Sequence edits in a minibinder against Bacillus IMP dehydrogenase

The target is IMP dehydrogenase from Bacillus, possibly a single domain of the enzyme.

Target sequence: GAEDTIKVTDLTEGDIVKVYNVAKDGEVKATSEAVADGGKEATIKVKDLLESTGGTVYVTVTRPNKDESSRTAVKYATEVSEALKANNIVVLNNDGEEDIVRVTGLATGDVINVYDAVTEGEKLGTATVGDKKTAVNVKIKQLGEQAGKVYVTVTKNNKLESARTAKDYIAE

Starting binder sequence: QNYEKRKVRFQHGEIYTADVVRKFKSKDGKTLYKLRLFIPDDDGDEKPLGDPNNWLDTDFIFVD

Here is the predicted structure of the unmutated complex.
């Protein structure tokens, strides 16, 4: 985004936090002010540092009269995955075996979650799209004999979980 | 039992081989098909996944 912040806790007076975009070498991209007397945290505003598609930044703490710490990797995600289209979801409501939700239009590494409610509720199953595949079959807890709905999300690499997409299924 | 095998296209465009177990009408007059779909498993082999399931005649089209 335009202006993002990083908050670091468990600090003491005089601590300085530095942020890098690489694990080794490179130039510091942001530096905090020294932690104020009695303070225990630092907030660093970063502009144009965080990638809109997510990524990793590296954070150090330098205490008064001590060397800069080693870099700590901090992974972040900033974009929400695009929600699935209901037409890409097929529900197999089996009688005697686990039910299956097949999802298509995917890419390697996509994670599919299936829920029983539009918000909160219980996760019925999950699966990750395999290498060089564009679809996945998700084994889920049995849905019972009656018609109903399942709610399905996708999480793409370096993105946040999508909104839930409702898919109707009919009675057995 | 040896059911008629057809090719069906669902709205997402994927085509499956299906055993057509029966065609019937619901209480409210909708036409349904009970199909056993042959879908790729985790290894990529097409095989039936579980029991035959009911589908509205608007969920798919025959393409063979």
């Amino acid at each position: 985004g335009a202006e993002d912040t990083i908050k670091v806790t468990d600090l003491t007076e005089g601590d300085i936090v530095k942020v890098y975009n690489v694990a080794k070498d490179g130039e510091v991209k942001a530096t905090s002010e020294a932690v104020a007397d009695g303070g225990k945290e630092a907030t660093i505003k970063v502009k144009d540092l965080l990638e809109s598609t997510g990524g990793t930044v590296y954070v150090t703490v330098t205490r008064p009269n001590k060397d800069e710490s080693s870099r700590t990797a901090v992974k972040y995600a900033t974009e929400v995955s695009e929600a699935l289209k209901a037409n890409n979801i097929v529900v197999l409501n089996n009688d005697g075996e686990e039910d299956i939700v097949r999802v298509t239009g995917l890419a390697t590494g996509d994670v599919i979650n299936v829920y029983d409610a539009v918000t909160e509720g219980e996760k019925l199953g999950t699966a990750t799209v395999g290498d060089k595949k564009t679809a996945v079959n998700v084994k889920i807890k049995q849905l019972g004999e009656q018609a109903g709905k399942v709610y399905v999300t996708v999480t793409k690499n370096n993105k946040l979980e999508s909104a839930r997409t409702a898919k109707d299924y009919i009675a057995e | 039992q040896n059911y008629e095998k057809r090719k069906v296209r669902f709205q997402h465009g994927e085509i499956y081989t299906a055993d057509v177990v029966r065609k019937f009408k619901s209480k409210d007059g909708k036409t349904l098909y009970k199909l056993r779909l042959f879908i790729p498993d985790d290894d990529g082999d097409e095989k039936p996944l579980g029991d035959p399931n009911n589908w509205l005649d608007t969920d798919f089209i025959f393409v063979d």

All structures here are modeled, and every effect on binding is a prediction drawn from them rather than a measurement.

The first variant puts alanine in place of the binder's His12 and glutamine in place of its Tyr16. Once both edits are adopted, the binder is predicted to hold the target more loosely than the starting design, which remains the baseline for comparison. His12, in a loop, hydrogen-bonds to the backbone of target Asn87 and rests against Asn87, Asn88 and Thr104, while Tyr16, on the second strand, lies against target Arg102. The variant has no reliable placement on the target. Removing the two rings may cost contact surface, but their effects cannot be separated.

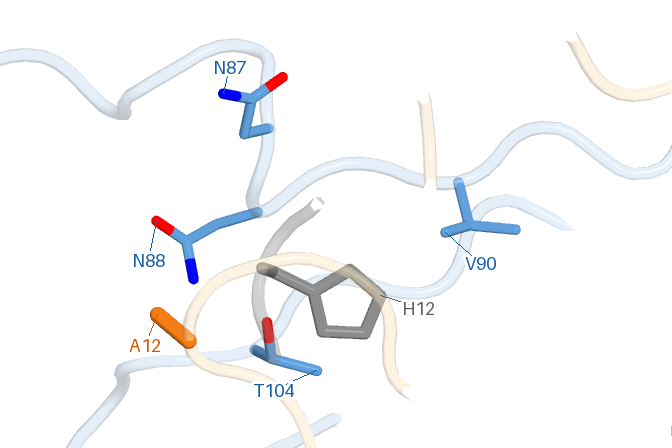
Alanine in place of His12 near target Asn87, Asn88, Val90 and Thr104, with the old side chain gray, the new one orange and target residues blue. The close-ups each come from a single predicted structure, whose polar contacts are dashed; the text goes by what most predictions agree on, which may be fewer bonds.

With asparagine in place of His12 and tyrosine in place of Phe24, the binder is predicted to bind the target far better. Asn12 forms a backbone-to-backbone hydrogen bond with target Asn87 and still touches Thr104. The binder's Glu14 also comes to rest against Thr104, while its Leu49 loses contact with target Ile100. Position 24 has no persistent contact as either residue. A compact polar side chain may help the loop settle against the target's backbone, although neither edit is tested alone. Both enter the baseline.

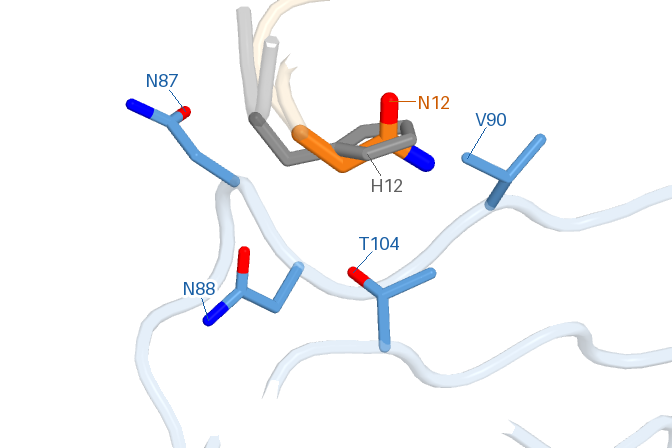
Asparagine in place of His12, with target Asn87, Asn88, Val90 and Thr104.

Lysine in place of Asp41, together with glycine in place of Asn54, weakens the modeled interaction. Position 41, on the binder's third strand, only grazes target Asn137 with either charge. Asn54, on the fifth strand, lies against target Ile170 and hydrogen-bonds to the backbone of Ala171, whereas glycine keeps just a faint contact with Ile170. The missing side chain is the more visible explanation, though the charge reversal could contribute. The baseline is unchanged.

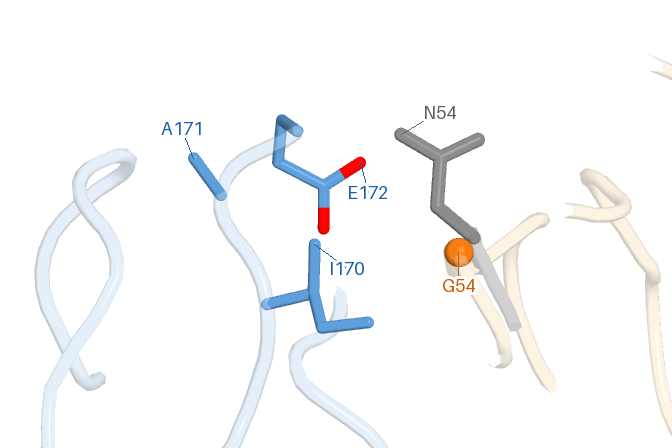
Glycine in place of Asn54, with target Ile170, Ala171 and Glu172.

If the binder is given aspartate in place of Leu37, it is expected to bind far worse. Leu37, on the third strand, only brushes target Leu92, yet the variant yields no dependable complex. So light a contact does not explain so large a loss. A carboxylate may be costly to bury beside a hydrophobic residue, or it may disturb the binder's own sheet. Leucine stays.

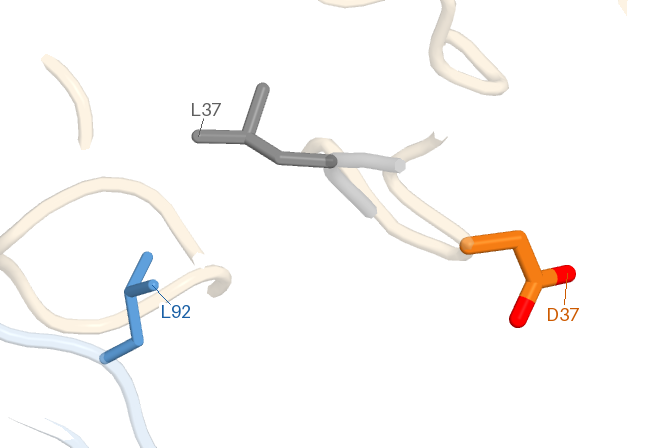
Aspartate in place of Leu37, overlaid on the baseline pose near target Leu92.

For aspartate in place of Glu14, the computed effect on binding is unfavorable. Glu14, on the binder's second strand, forms a salt bridge with target Arg102 and touches Thr104. Aspartate keeps the salt bridge, and the binder's Tyr16 gains a hydrogen bond to Arg102, but the Thr104 contact disappears. Because aspartate is one methylene shorter, this suggests that reach matters here as well as charge. The baseline keeps glutamate.

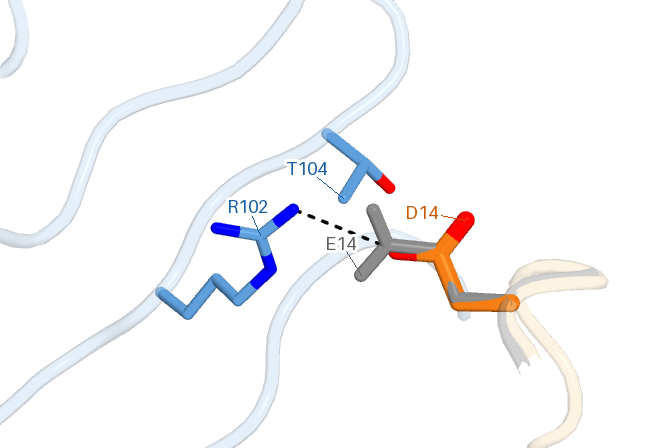
Aspartate in place of Glu14, with target Arg102 and Thr104.

Once lysine is adopted in place of Glu14, the binder is predicted to bind far more loosely. The edit replaces the acidic partner of target Arg102 with a second positive charge, and the model finds no convincing way to dock the variant. Loss of the salt bridge, compounded by repulsion, would explain why lysine fares worse than aspartate. The edit is not kept.

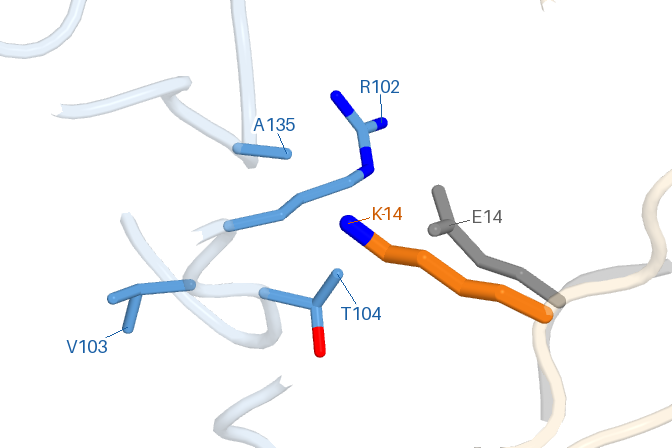
Lysine in place of Glu14, overlaid on the baseline pose near target Arg102, Val103, Thr104 and Ala135.

With tyrosine in place of Asn12 and threonine in place of Ile39, the modeled binder engages the target far less well. In the baseline, Asn12 pairs with the backbone of target Asn87, and Ile39, on the third strand, sits against target Leu92 and Arg102. The variant's position is too uncertain to assign new contacts. Tyrosine may crowd the loop, and threonine offers Leu92 a smaller, more polar surface, but this pair cannot show which matters. Neither edit is carried forward.

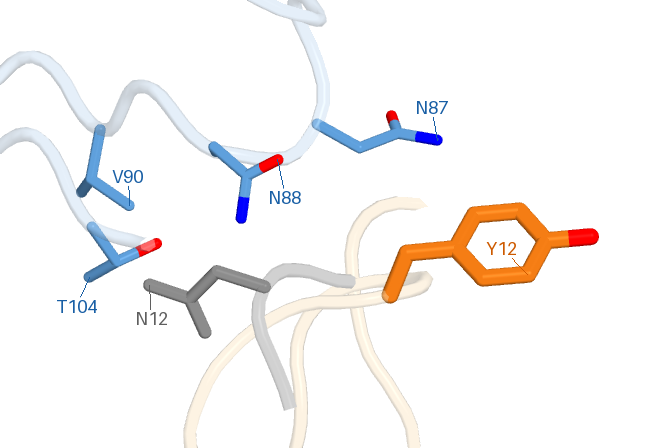
Tyrosine in place of Asn12, with target Asn87, Asn88, Val90 and Thr104.

Tyrosine in place of Asn53 greatly weakens the predicted interaction. Asn53, on the binder's fifth strand, hydrogen-bonds to the backbone of target Asn93, and with tyrosine no trustworthy binding arrangement emerges. A short amide can lie close to a target's main chain, whereas a large ring probably cannot do so without shifting its neighbors. Asparagine remains in the baseline.

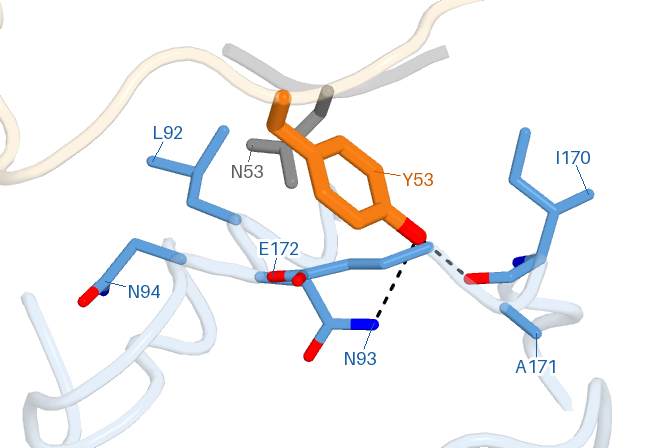
Tyrosine in place of Asn53, with target Leu92, Asn93, Asn94 and Ile170 to Glu172.

If tyrosine in place of Asn12 is the only edit, the binder is expected to bind far worse. The model again cannot place it reliably, so this edit suffices for a large loss without threonine at position 39, whose own effect remains unknown. The baseline's hydrogen bond to target Asn87 uses only backbone atoms, but a bulky side chain near Thr104 could still keep the two main chains apart. Asn12 is retained.

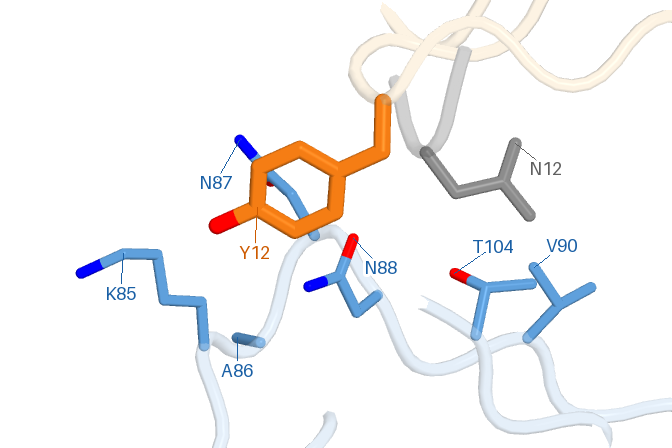
Tyrosine in place of Asn12, overlaid on the baseline pose near target Lys85 to Asn88, Val90 and Thr104.

For aspartate in place of Glu14 combined with phenylalanine in place of Leu37, the computed effect is strongly unfavorable. The baseline's contacts from these positions to target Arg102, Thr104 and Leu92 can no longer be traced, because the variant has no well-defined pose. Aspartate alone causes a smaller loss, so phenylalanine appears to add to it, at least in this combination. Position 37 may need leucine's shape as well as its hydrophobicity. Both edits are set aside.

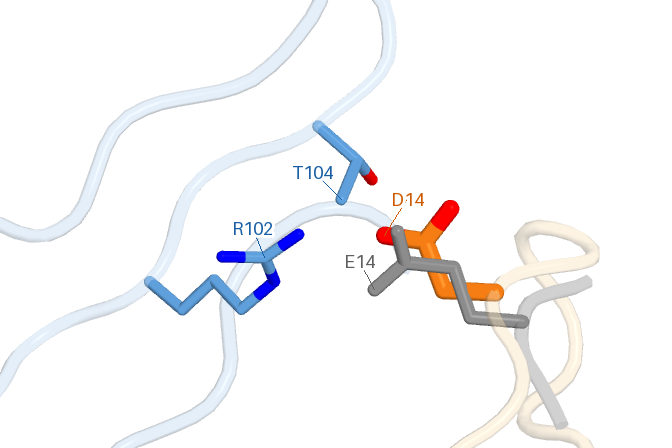
Aspartate in place of Glu14, with target Arg102 and Thr104.

Once the binder carries isoleucine in place of Asn2, leucine in place of Ile39 and proline in place of Gly50, it is predicted to bind more tightly. Position 2 stays clear of the interface. Leu39 keeps the contact with target Leu92 but gives up that with Arg102. Proline, a loop residue with no amide hydrogen, loses the backbone hydrogen bond that Gly50 makes to target Asn94. Elsewhere, the binder's Leu49 settles against Leu92, its Asp51 hydrogen-bonds to the backbone of target Gly96, and its Leu56 meets target Ile170. A stiffer loop and better hydrophobic packing may outweigh the lost contacts, but no single edit can be credited. All three join the baseline.

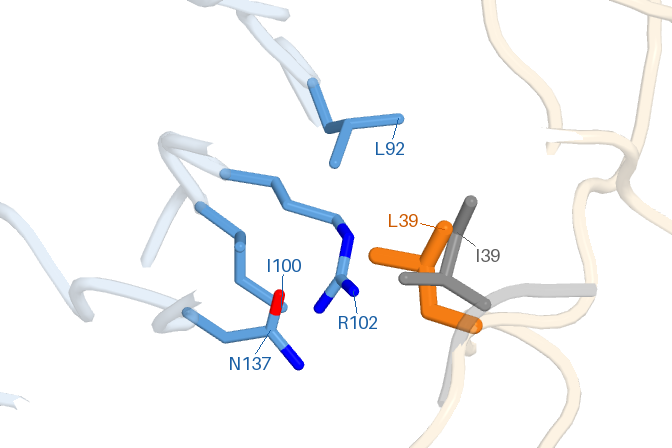
Leucine in place of Ile39, with target Leu92, Ile100, Arg102 and Asn137.

With arginine in place of Gln11 and aspartate in place of Asn12, the binder is predicted to bind less well. Local contacts are preserved: residue 11 still lies against target Asn87, and residue 12 keeps its backbone hydrogen bond to Asn87 and its contact with Thr104. Farther off, the binder's Glu14 loses its salt bridge with target Arg102 and its Asp51 loses the bond to Gly96, although Tyr16 gains a hydrogen bond to Arg102. The new charges may shift the binder enough to weaken these other sites. The baseline stands.

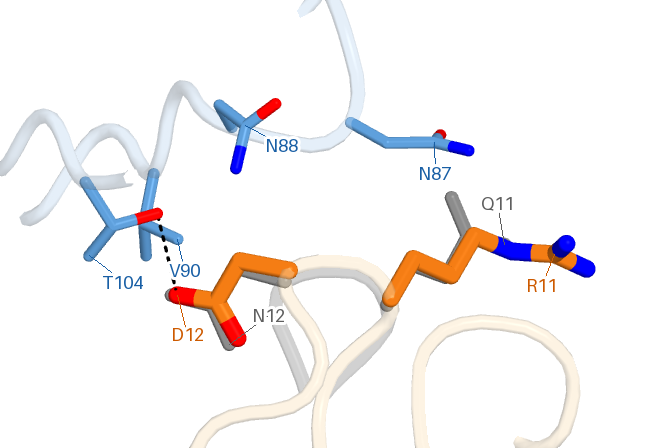
Aspartate in place of Asn12 and arginine in place of Gln11, with target Asn87, Asn88, Val90 and Thr104.

Arginine in place of Gln11, phenylalanine in place of Leu39 and glutamine in place of Pro40 together weaken the modeled interaction severely. In the baseline, Gln11 touches target Asn87, Leu39 meets Leu92, and Pro40 lies against Arg102 while its backbone hydrogen-bonds to Asn137. The variant does not dock convincingly. Phenylalanine may be too large beside Leu92, and glutamine may loosen a backbone that proline holds in position, but the causes are not resolved. None of the edits is kept.

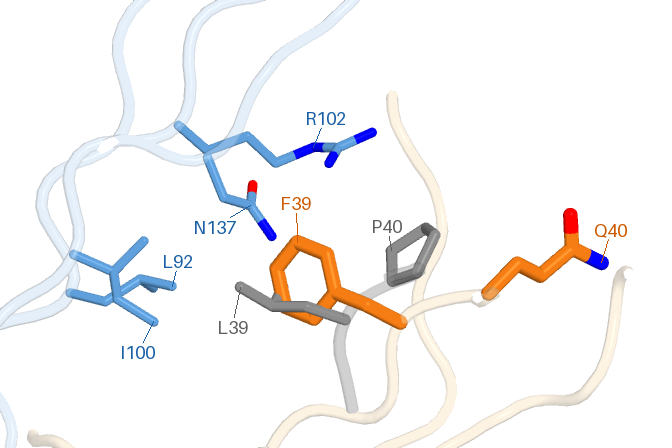
Phenylalanine in place of Leu39 and glutamine in place of Pro40, with target Leu92, Ile100, Arg102 and Asn137.

If the binder is given lysine in place of Tyr16 and phenylalanine in place of Asn54, it is expected to bind far worse. Tyr16 only skims target Arg102 in this baseline, while Asn54 touches target Ile170 and hydrogen-bonds to the backbone of Ala171 and Glu172. No reliable complex is obtained. Lysine would bring a positive charge near the arginine, and phenylalanine has no side-chain group to replace the amide's hydrogen bonds. Either could be responsible, and the baseline keeps both original residues.

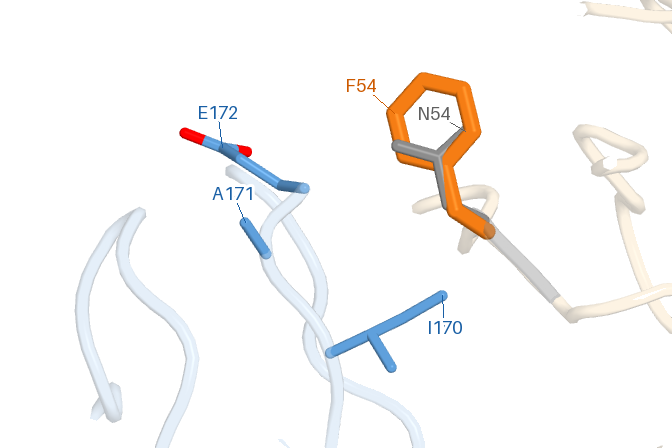
Phenylalanine in place of Asn54, overlaid on the baseline pose near target Ile170, Ala171 and Glu172.

For methionine in place of Leu49, the computed effect on binding is favorable. This loop residue rests against target Leu92 both before and after the edit, so the contacts do not explain the gain. Methionine is longer, unbranched and more flexible, and may fit the same hydrophobic surface more closely. It becomes part of the baseline.

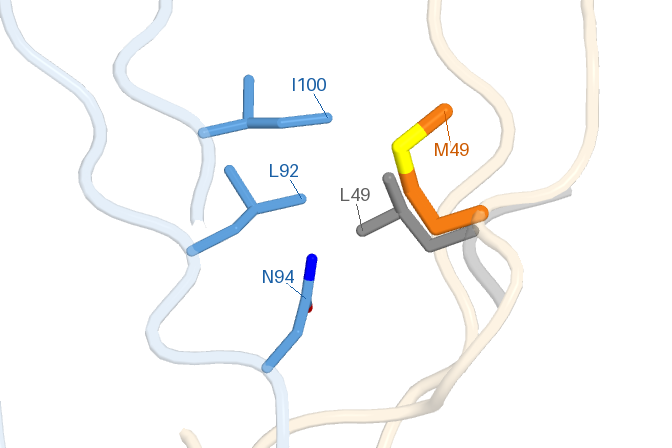
Methionine in place of Leu49, with target Leu92, Asn94 and Ile100.

Once leucine is adopted in place of Val21, asparagine in place of Asp51 and tyrosine in place of Asn53, the binder is predicted to bind far more loosely. Position 21 makes no lasting contact in either form. Asp51 lightly touches the target loop from Asn94 to Glu97, and Asn51 lies against Asp95. Tyr53 gives up asparagine's contact with target Leu92, instead touching Asn93 and Ile170 and hydrogen-bonding to the Ile170 backbone, while the binder's Asn54 loses its bond to target Ala171. The ring may displace its neighbor, which would fit the large loss seen with Tyr53 alone, though the other edits may contribute. The baseline is unchanged.

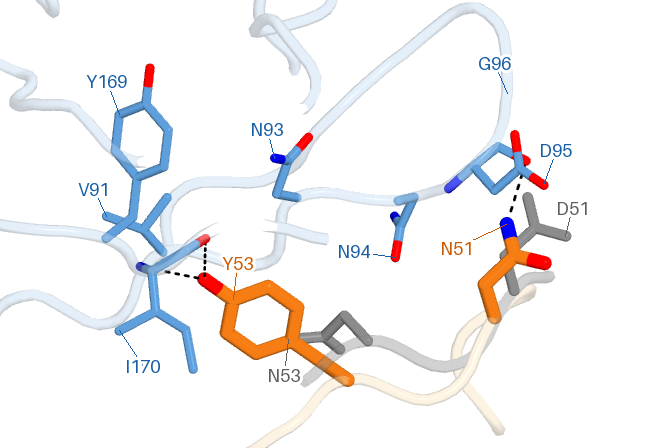
Tyrosine in place of Asn53 and asparagine in place of Asp51, with target Val91, Asn93 to Gly96, Tyr169 and Ile170.

The best design overall is the baseline carrying Ile2, Asn12, Tyr24, Leu39, Met49 and Pro50. It is predicted to bind far better than the starting design, and its interface is modeled with confidence.

Final binder sequence: QIYEKRKVRFQNGEIYTADVVRKYKSKDGKTLYKLRLFLPDDDGDEKPMPDPNNWLDTDFIFVD

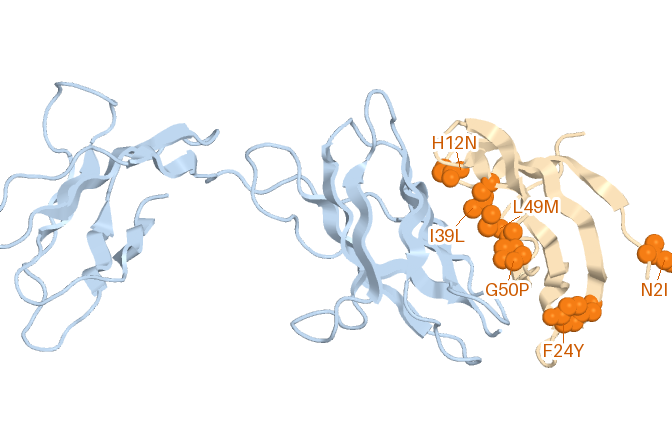
The final complex, with the target pale blue, the binder pale orange and side chains that differ from the start shown as orange spheres.

The predictions favor a binder that covers the target's hydrophobic strand residues Val90 and Leu92. Binder Phe10 and Trp55 meet Val90, while Leu37, Leu39, Met49, Asn53 and Trp55 surround Leu92. Aliphatic side chains suit positions 37, 39 and 49, with methionine preferred to leucine at 49. Nearby, binder Pro50 rests against target Glu97, and Leu56 against Ile170.

Around this patch, the models favor glutamate at binder position 14, where it can reach both target Arg102 and Thr104, with Tyr16 and Pro40 also lying against the arginine. Compact, neutral amides are favored at positions 12, 53 and 54, where the binder approaches the target's main chain near Asn87, Asn93 and Ala171. Backbone hydrogen bonds from binder Pro40 to target Asn137 and from binder Asp42 to target Lys133 add further anchoring.

The clearest changes to avoid, each predicted to be harmful on its own, are tyrosine at binder position 12 or 53, aspartate at 37, and a shorter acid or a positive charge at 14. Phenylalanine at 37, 39 or 54, glycine at 54, and replacements of Gln11, Tyr16 or Pro40 also appear disfavored, but that evidence comes only from combined edits.